# Designing a nanobody against a TIGR02647 family protein

The target is a TIGR02647 family protein from Methylococcaceae.

Target sequence: MPFTTLQLEELHVLNHYNQPTSMTGIKIHHTATSETIAAARRLHAKGLIDKDDGGYLTDLGREVLEKLQILLSLLA

Starting nanobody (numbered sequentially, not by an antibody scheme): QVQLVESGGGLVQPGGSLRLSCAASGITISNNAMGWYRQAPGKQRELVARSLAYGGAVYADSVKGRFTISRDNDKSTVYLQMNSLKPEDTAVYYCNIDWYDDDDNDIESSWGQGTQVTVSS

Predicted structure:
Amino acid sequence: MPFTTLQLEELHVLNHYNQPTSMTGIKIHHTATSETIAAARRLHAKGLIDKDDGGYLTDLGREVLEKLQILLSLLA
Amino acid sequence: QVQLVESGGGLVQPGGSLRLSCAASGITISNNAMGWYRQAPGKQRELVARSLAYGGAVYADSVKGRFTISRDNDKSTVYLQMNSLKPEDTAVYYCNIDWYDDDDNDIESSWGQGTQVTVSS
């Protein structure tokens, strides 16, 4: 697998923004698993979401999500 | 309401095998991360294995090569095949799903009540 365990968790969290409500912020609830909470913090540190517990996609976050969807569609 | 019911726990000798099942209701599991965590007395709950929606699986180092997570989306069920069991695997095993709650726009977890696995001679 070219992605690390941590990267896979980050991609999973990021992909939740691929919802009909993608223009709405998402909150990582405090009862989520520690893996999900930690992945959100890493996404924020990388500048992909605007809060360390979710929030809105940044411009970079939106671009990364779009590329992820392209990869998943073409490599599936 | 999302509900998870674990089964398949029990008493087994070292070196033995068990298969845990976790049936989900109230949600489609195909797009959600599901996994197994365990908690031994006096210890914090720890990750055992997670099945991610894109495929792939994440395992704790202590179980790699011995445990296998799998899912059957048609039955809304996730499985943990546990082989080569050791006394150190003794714990209550909990099933988990992280899911998007569109009423609150958040990602939450739901947990099962747990199933006991005891590895002892």
């Amino acid at each position: 697998m070219p992605f690390t365990t941590l990267q896979l968790e980050e991609l999973h969290v990021l992909n939740h923004y691929n919802q009909p409500t993608s223009m709405t912020g998402i909150k990582i609830h405090h009862t989520a698993t520690s893996e999900t909470i930690a992945a959100a913090r890493r996404l924020h540190a990388k500048g992909l979401i605007d809060k360390d517990d979710g929030g809105y996609l940044t411009d970079l976050g939106r671009e990364v999500l779009e590329k992820l969807q392209i990869l998943l569609s073409l490599l599936a | 309401q999302v509900q998870l019911v674990e089964s398949g726990g029990g008493l087994v000798q070292p070196g033995g095998s068990l298969r845990l099942s976790c049936a989900a209701s109230g949600i489609t599991i195909s797009n959600n991360a599901m996994g197994w965590y365990r908690q031994a007395p006096g210890k914090q709950r720890e990750l055992v294995a997670r099945s991610l929606a894109y495929g792939g699986a994440v395992y704790a180092d202590s179980v790699k090569g011995r445990f296998t997570i799998s899912r059957d989306n048609d039955k809304s069920t996730v499985y943990l095949q546990m082989n080569s069991l050791k006394p150190e695997d003794t714990a209550v095993y909990y099933c988990n799903i992280d899911w998007y709650d569109d009423d609150d726009n958040d990602i939450e977890s739901s947990w099962g009540q747990g199933t006991q696995v005891t590895v002892s001679s």

All structures and changes in binding described here were computed, and none was checked by experiment.

## CDR2 and the target's acidic residues

The first step was R50E, in the binder's CDR2. R50 formed a salt bridge with the target's E9 and lay against its E35. Computed binding went down, and the starting design was kept. The variant had no reliable pose from which to read contacts, but a negative charge placed between the target's glutamates probably replaced attraction with repulsion.

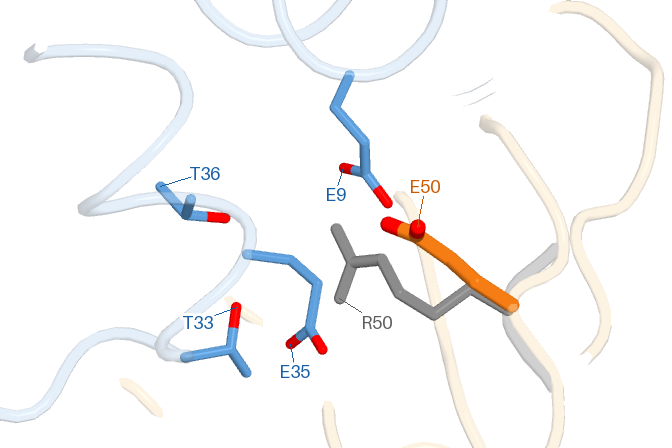
R50E overlaid on the earlier design's pose near target residues E9, T33, E35 and T36, with the old side chain gray, the new one orange and the target's residues blue. Throughout, dashed lines are the polar contacts of just the one model drawn; the text goes by what most predictions agree on, which may be fewer bonds.

## CDR3 along the target's loop

Next came I107T. The binder's I107 packed against the target's H16, I26 and I28, while its backbone hydrogen-bonded to the backbone of K27 and H29. The variant came out behind in the prediction, and its placement was uncertain. Threonine is smaller and more polar than isoleucine, so it likely covered this largely hydrophobic patch less well.

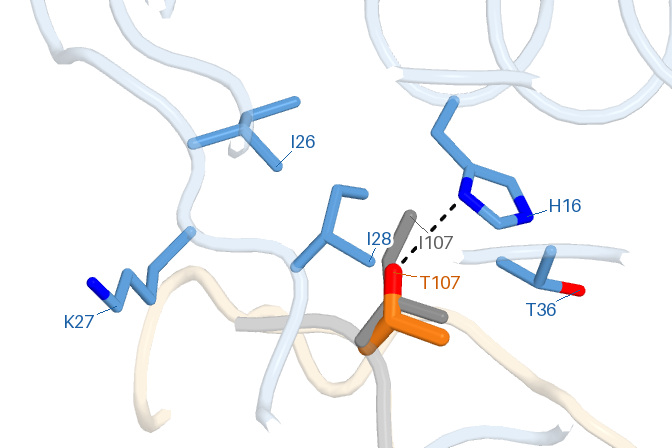
I107T with the target's H16, I26, K27, I28 and T36.

Y100G removed a CDR3 side chain that rested on the target's Q19 and I26 and hydrogen-bonded to its T21. Computed binding fell, with no well-defined complex to inspect. Glycine can supply neither the ring's packing nor the hydroxyl's hydrogen bond, and it may also have loosened the loop.

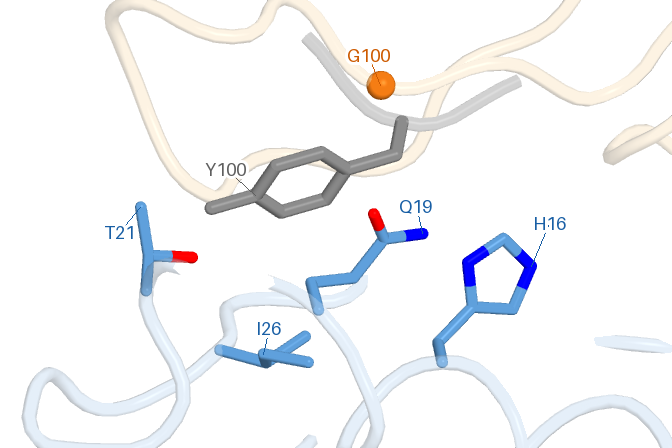
Y100G beside the target's H16, Q19, T21 and I26.

W99F changed the neighboring binder residue, which had no consistent contact with the target. The prediction stayed about level, so tryptophan was retained. Phenylalanine made no lasting contact either, which suggests that the choice between these aromatic rings mattered little to the interface.

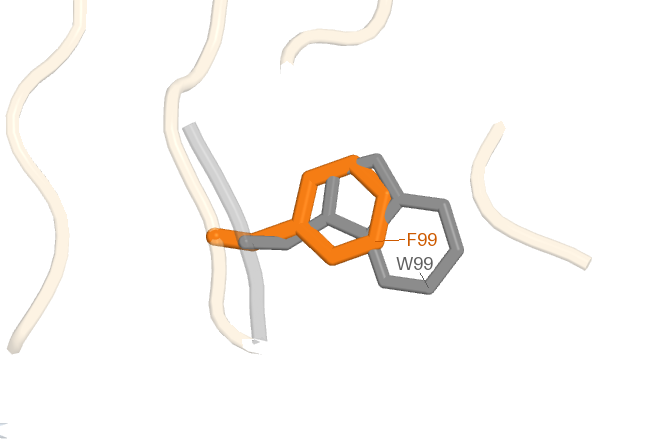
W99F, with no target residue near enough to be drawn.

N105V altered a CDR3 residue whose backbone was hydrogen-bonded to that of the target's K27. This design fell behind the starting one in the prediction and could not be placed with confidence. Valine has the same backbone groups, so the known contact does not explain the loss. Asparagine may have favored a loop shape that suited the pairing.

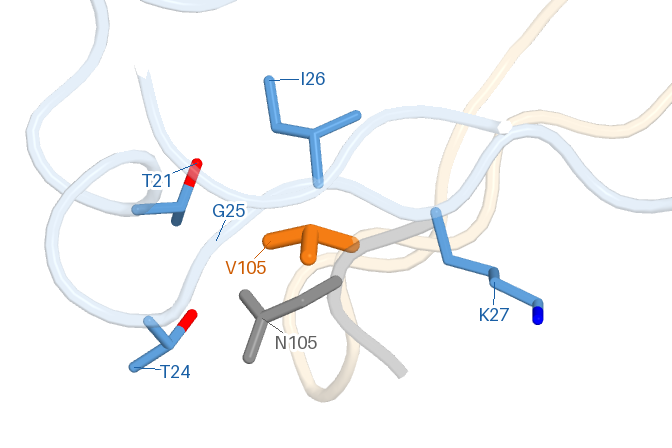
N105V near the target's T21, T24, G25, I26 and K27.

## CDR2 on the target's N-terminal helix

Y54V shortened a binder side chain that lay across the target's L11, H12, N15 and L72 and hydrogen-bonded to N15. Computed binding went up, and this became the best design so far. V54 still packed against L11, H12 and N15, but gave up L72 and the hydrogen bond. The binder's L52 now reached the target's H12, while its D106 lost touch with H29. A compact hydrophobic residue may have let CDR2 settle more comfortably on the helix.

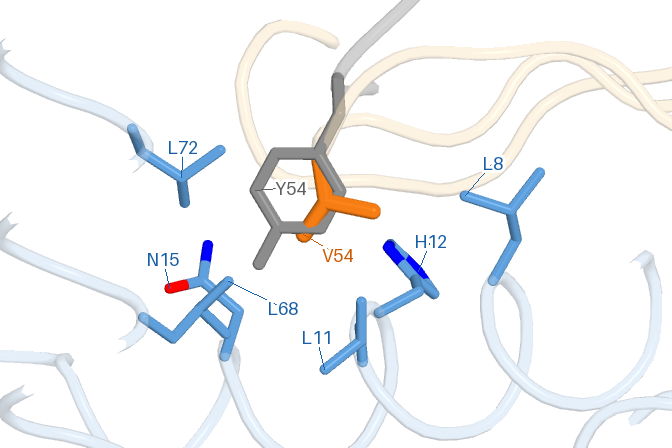
Y54V among the target's L8, L11, H12, N15, L68 and L72.

## CDR3 near the target's H29 and T33

The next step combined D106T and E108Y in CDR3. D106 had rested against the target's K27, and E108 against its H29. The pair came out ahead in the prediction, and both mutations were carried forward with V54. T106 touched K27 and H29, and Y108 lay against H29. An aromatic ring can pack well on histidine, and shedding negative charge may help against an acidic target, but the gain could not be assigned to either mutation alone.

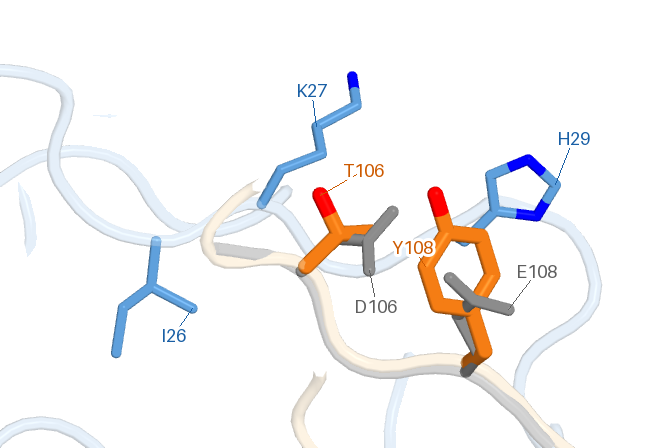
D106T and E108Y with the target's I26, K27 and H29.

N96Q lengthened a CDR3 side chain that only grazed the target's T33. Computed binding dropped sharply, and the mutation was discarded. Q96 did pack against T33, and the binder's S109 gained a hydrogen bond to that residue's backbone. However, the binder's R50 lost its packing on E35 and the hydrogen bonds it had by then formed with the target's T33 and T36. The longer side chain probably disturbed a more valuable arrangement around the arginine.

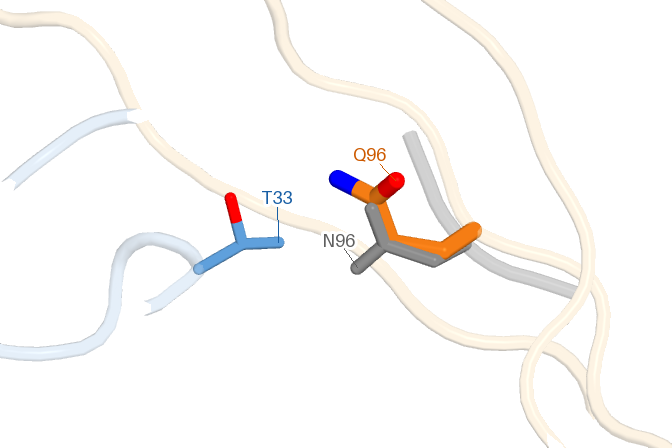
N96Q next to the target's T33.

## CDR2 and the neighboring loops

V58Q and N105E were made together. In CDR2, V58 packed on the target's T5, and in CDR3, N105 paired with the backbone of its K27. The variant finished far behind the best design so far in the prediction. Both new residues kept those contacts, although the binder's framework residue Y37 stopped packing on the target's T33. That small difference hardly explains so large a drop, and neither mutation could be singled out.

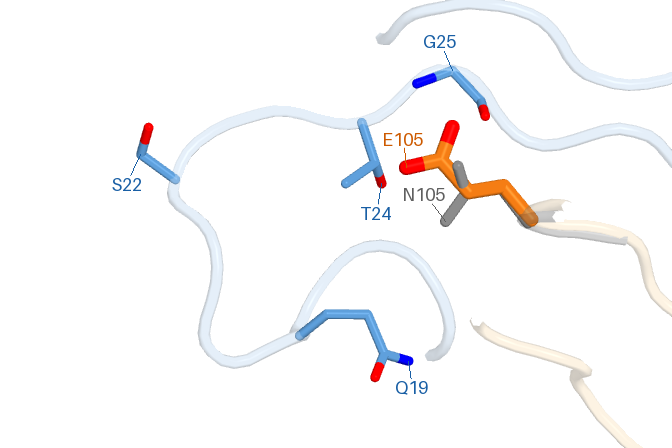
N105E near the target's Q19, S22, T24 and G25.

Another step put threonine at two CDR2 positions, through R50T and V54T. R50 held the salt bridge to the target's E9, packed on E9 and E35, and hydrogen-bonded to T33 and T36. V54 sat against the target's L11, H12 and N15. Computed binding went down steeply, and no dependable pose emerged. Threonine lacks arginine's charge and reach, and it brings a hydroxyl where valine is nonpolar, so either change could have contributed.

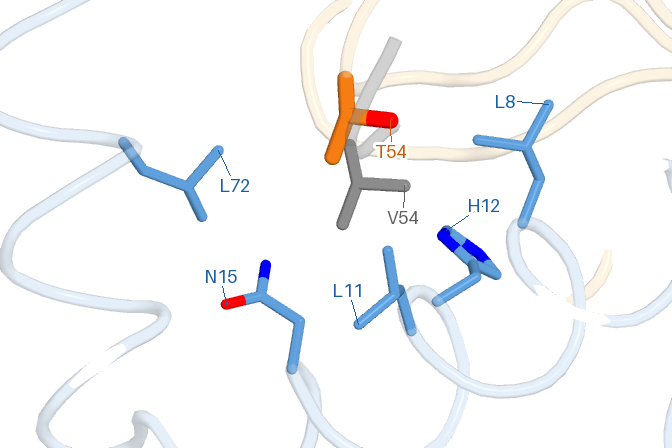
V54T with the target's L8, L11, H12, N15 and L72.

N31R and R50G added an arginine to CDR1 and took one from CDR2. The binder's N31 only brushed the target's H12 and H16, whereas R50 engaged E9, T33, E35 and T36. This combination came out far behind in the prediction, with its position on the target unresolved. The effect of N31R was not isolated, but every variant lacking R50 had lost ground, which suggests that the positive charge was needed at that particular spot.

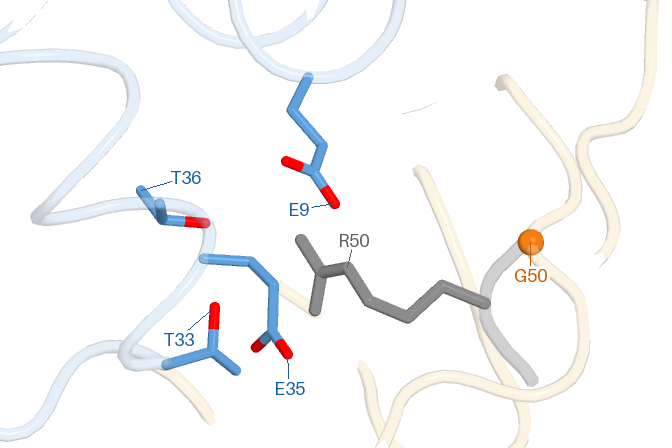
R50G near the target's E9, T33, E35 and T36.

## The CDR3 edge and its neighbors

S109T added a methyl group to a binder residue that lay against the target's A32. Computed binding declined, so serine stayed. T109 packed on A32 and T33 and hydrogen-bonded to the T33 backbone. Elsewhere, hydrogen bonds disappeared between the binder's A33 and the target's H12, between R50 and the target's T33, and between D98 and the T33 backbone. The extra bulk may have nudged the binder, trading established interactions for a local gain.

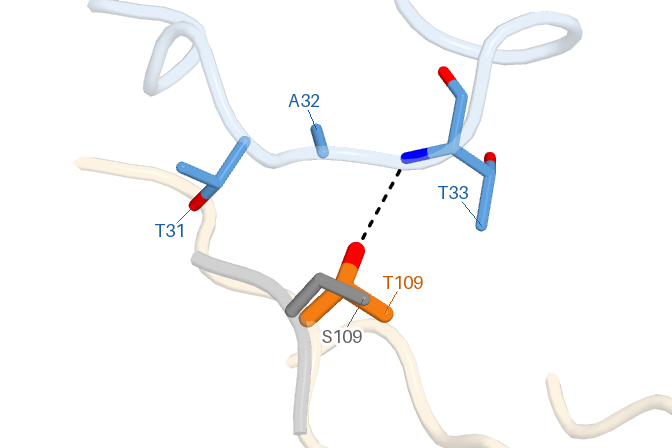
S109T beside the target's T31, A32 and T33.

N31L was then paired with T106Q. The binder's N31 lay at the fringe of the target's H12 and H16, and T106 packed on its K27 and H29. In the prediction, the pair trailed the best design so far. L31 remained just as peripheral, while Q106 kept K27 but lost H29. A short, branched side chain may fit position 106 better, although the leucine could also have been responsible.

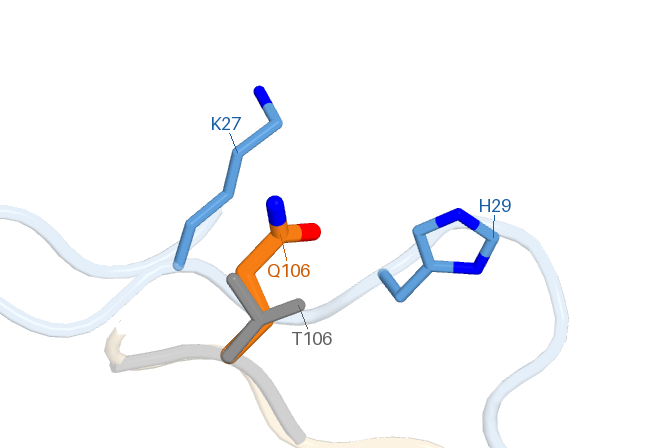
T106Q with the target's K27 and H29.

Y108F removed only the hydroxyl from the binder ring that rested on the target's H29. Computed binding went down, and tyrosine was kept. F108 still packed against H29, and the tyrosine had shown no hydrogen bond to the target, so the contacts leave this result unexplained.

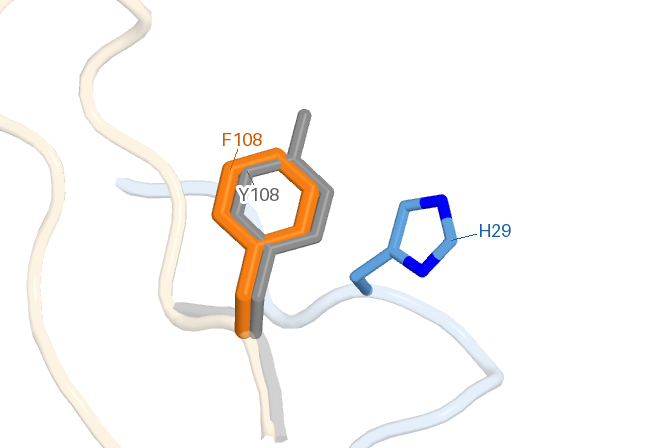
Y108F against the target's H29.

## The CDR2 turn and the margins of the interface

G56I and N105Y enlarged a residue in each of two binder loops. G56, in CDR2, had no stable contact with the target, and N105 made its backbone hydrogen bond to the target's K27. The design came out behind in the prediction. I56 reached the target's L8, and Y105 added packing on T24 while keeping the backbone bond. Meanwhile, the binder's V54 came away from L11 and H12, and its A33 lost the backbone hydrogen bond to H12. The added bulk may have shifted the binder on the helix, though the two mutations could not be separated.

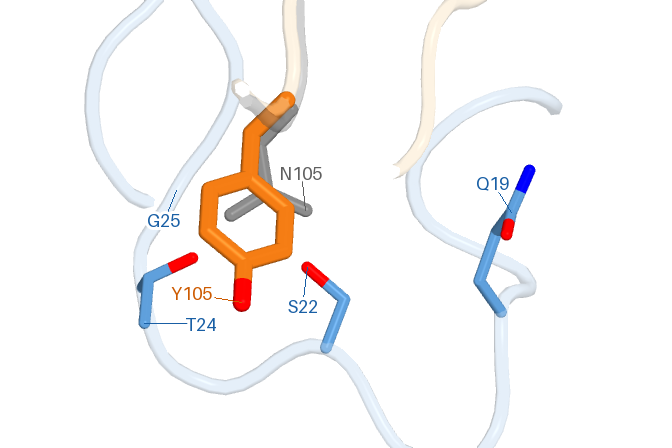
N105Y near the target's Q19, S22, T24 and G25.

G55V gave a side chain to a CDR2 glycine that scarcely met the target's L8. Computed binding rose, making this the best design so far. V55 packed on the target's L8, L11 and H12, while the binder's V54 left L11, H12 and N15. In addition, the binder's L52 gained a backbone hydrogen bond to H12, and V58 reached L8. Valine at 55 appears to have taken over the helix face from its neighbor, in an arrangement that buried the target's leucines better.

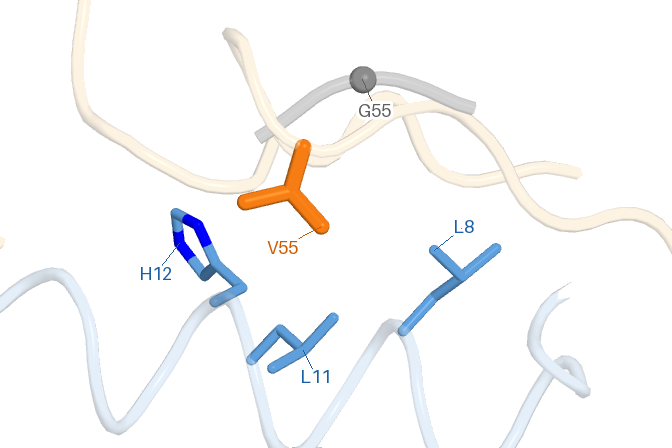
G55V with the target's L8, L11 and H12.

## CDR3 beside the target's T33

N96Q was tried again, now with V55 present. As before, the binder's N96 made only glancing contact with the target's T33. The variant landed far behind in the prediction and was dropped. Q96 packed on T33, and S109 gained the hydrogen bond to its backbone. The binder's R50 again lost its hydrogen bond to T33 and its packing on E35, and L52 lost its new bond to the target's H12. The repeated pattern suggests that there was little spare room here.

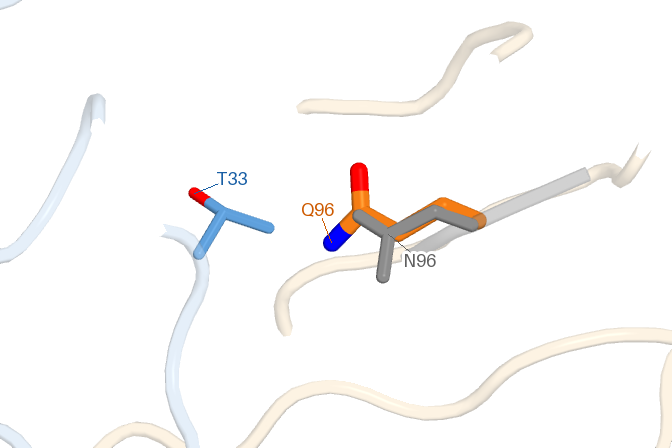
N96Q beside the target's T33.

## What this target wants from a binder

The best design overall carried Y54V, G55V, D106T and E108Y. It came out far ahead of the starting nanobody in the prediction, with a confidently modelled interface.

Final sequence: QVQLVESGGGLVQPGGSLRLSCAASGITISNNAMGWYRQAPGKQRELVARSLAVVGAVYADSVKGRFTISRDNDKSTVYLQMNSLKPEDTAVYYCNIDWYDDDDNTIYSSWGQGTQVTVSS

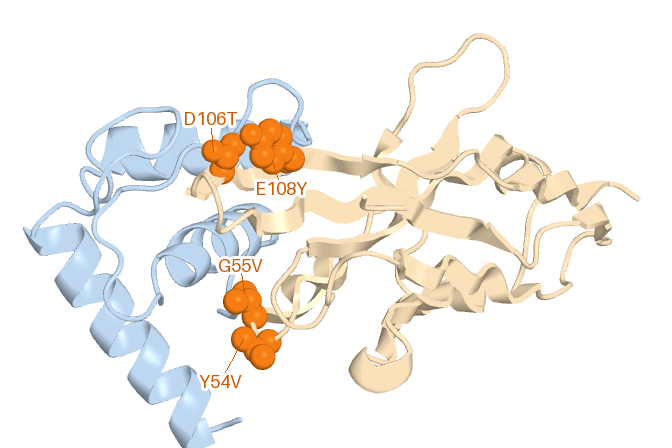
The whole final complex, with the target pale blue, the binder pale orange and the side chains that differ from the start as orange spheres.

The predictions favor a long, positively charged side chain at binder position 50, where arginine links the target's E9, T33, E35 and T36. The binder's Y37 and D98 add hydrogen bonds in the same region, although neither was varied. On the helix bearing the target's L8, L11 and H12, the predictions favor modest hydrophobic side chains. The binder's L52, V55 and V58 cover that face, with V54 beside them on the target's L72.

Along the target's loop, the modelled interface relies on backbone pairing from binder positions 105 and 107 to K27 and H29. The preferred side chains are a hydrophobic isoleucine at 107, tyrosine at 100 against Q19 and I26, and the threonine and tyrosine pair at 106 and 108 near H29.

The predictions argue against replacing R50, shrinking Y100 or I107, removing the hydroxyl of Y108, and enlarging N96 or S109 beside the target's T33. No variant that replaced N105 came out ahead either. Above all, they favor new contacts that leave the hydrogen bonds around the target's H12 and T33 intact.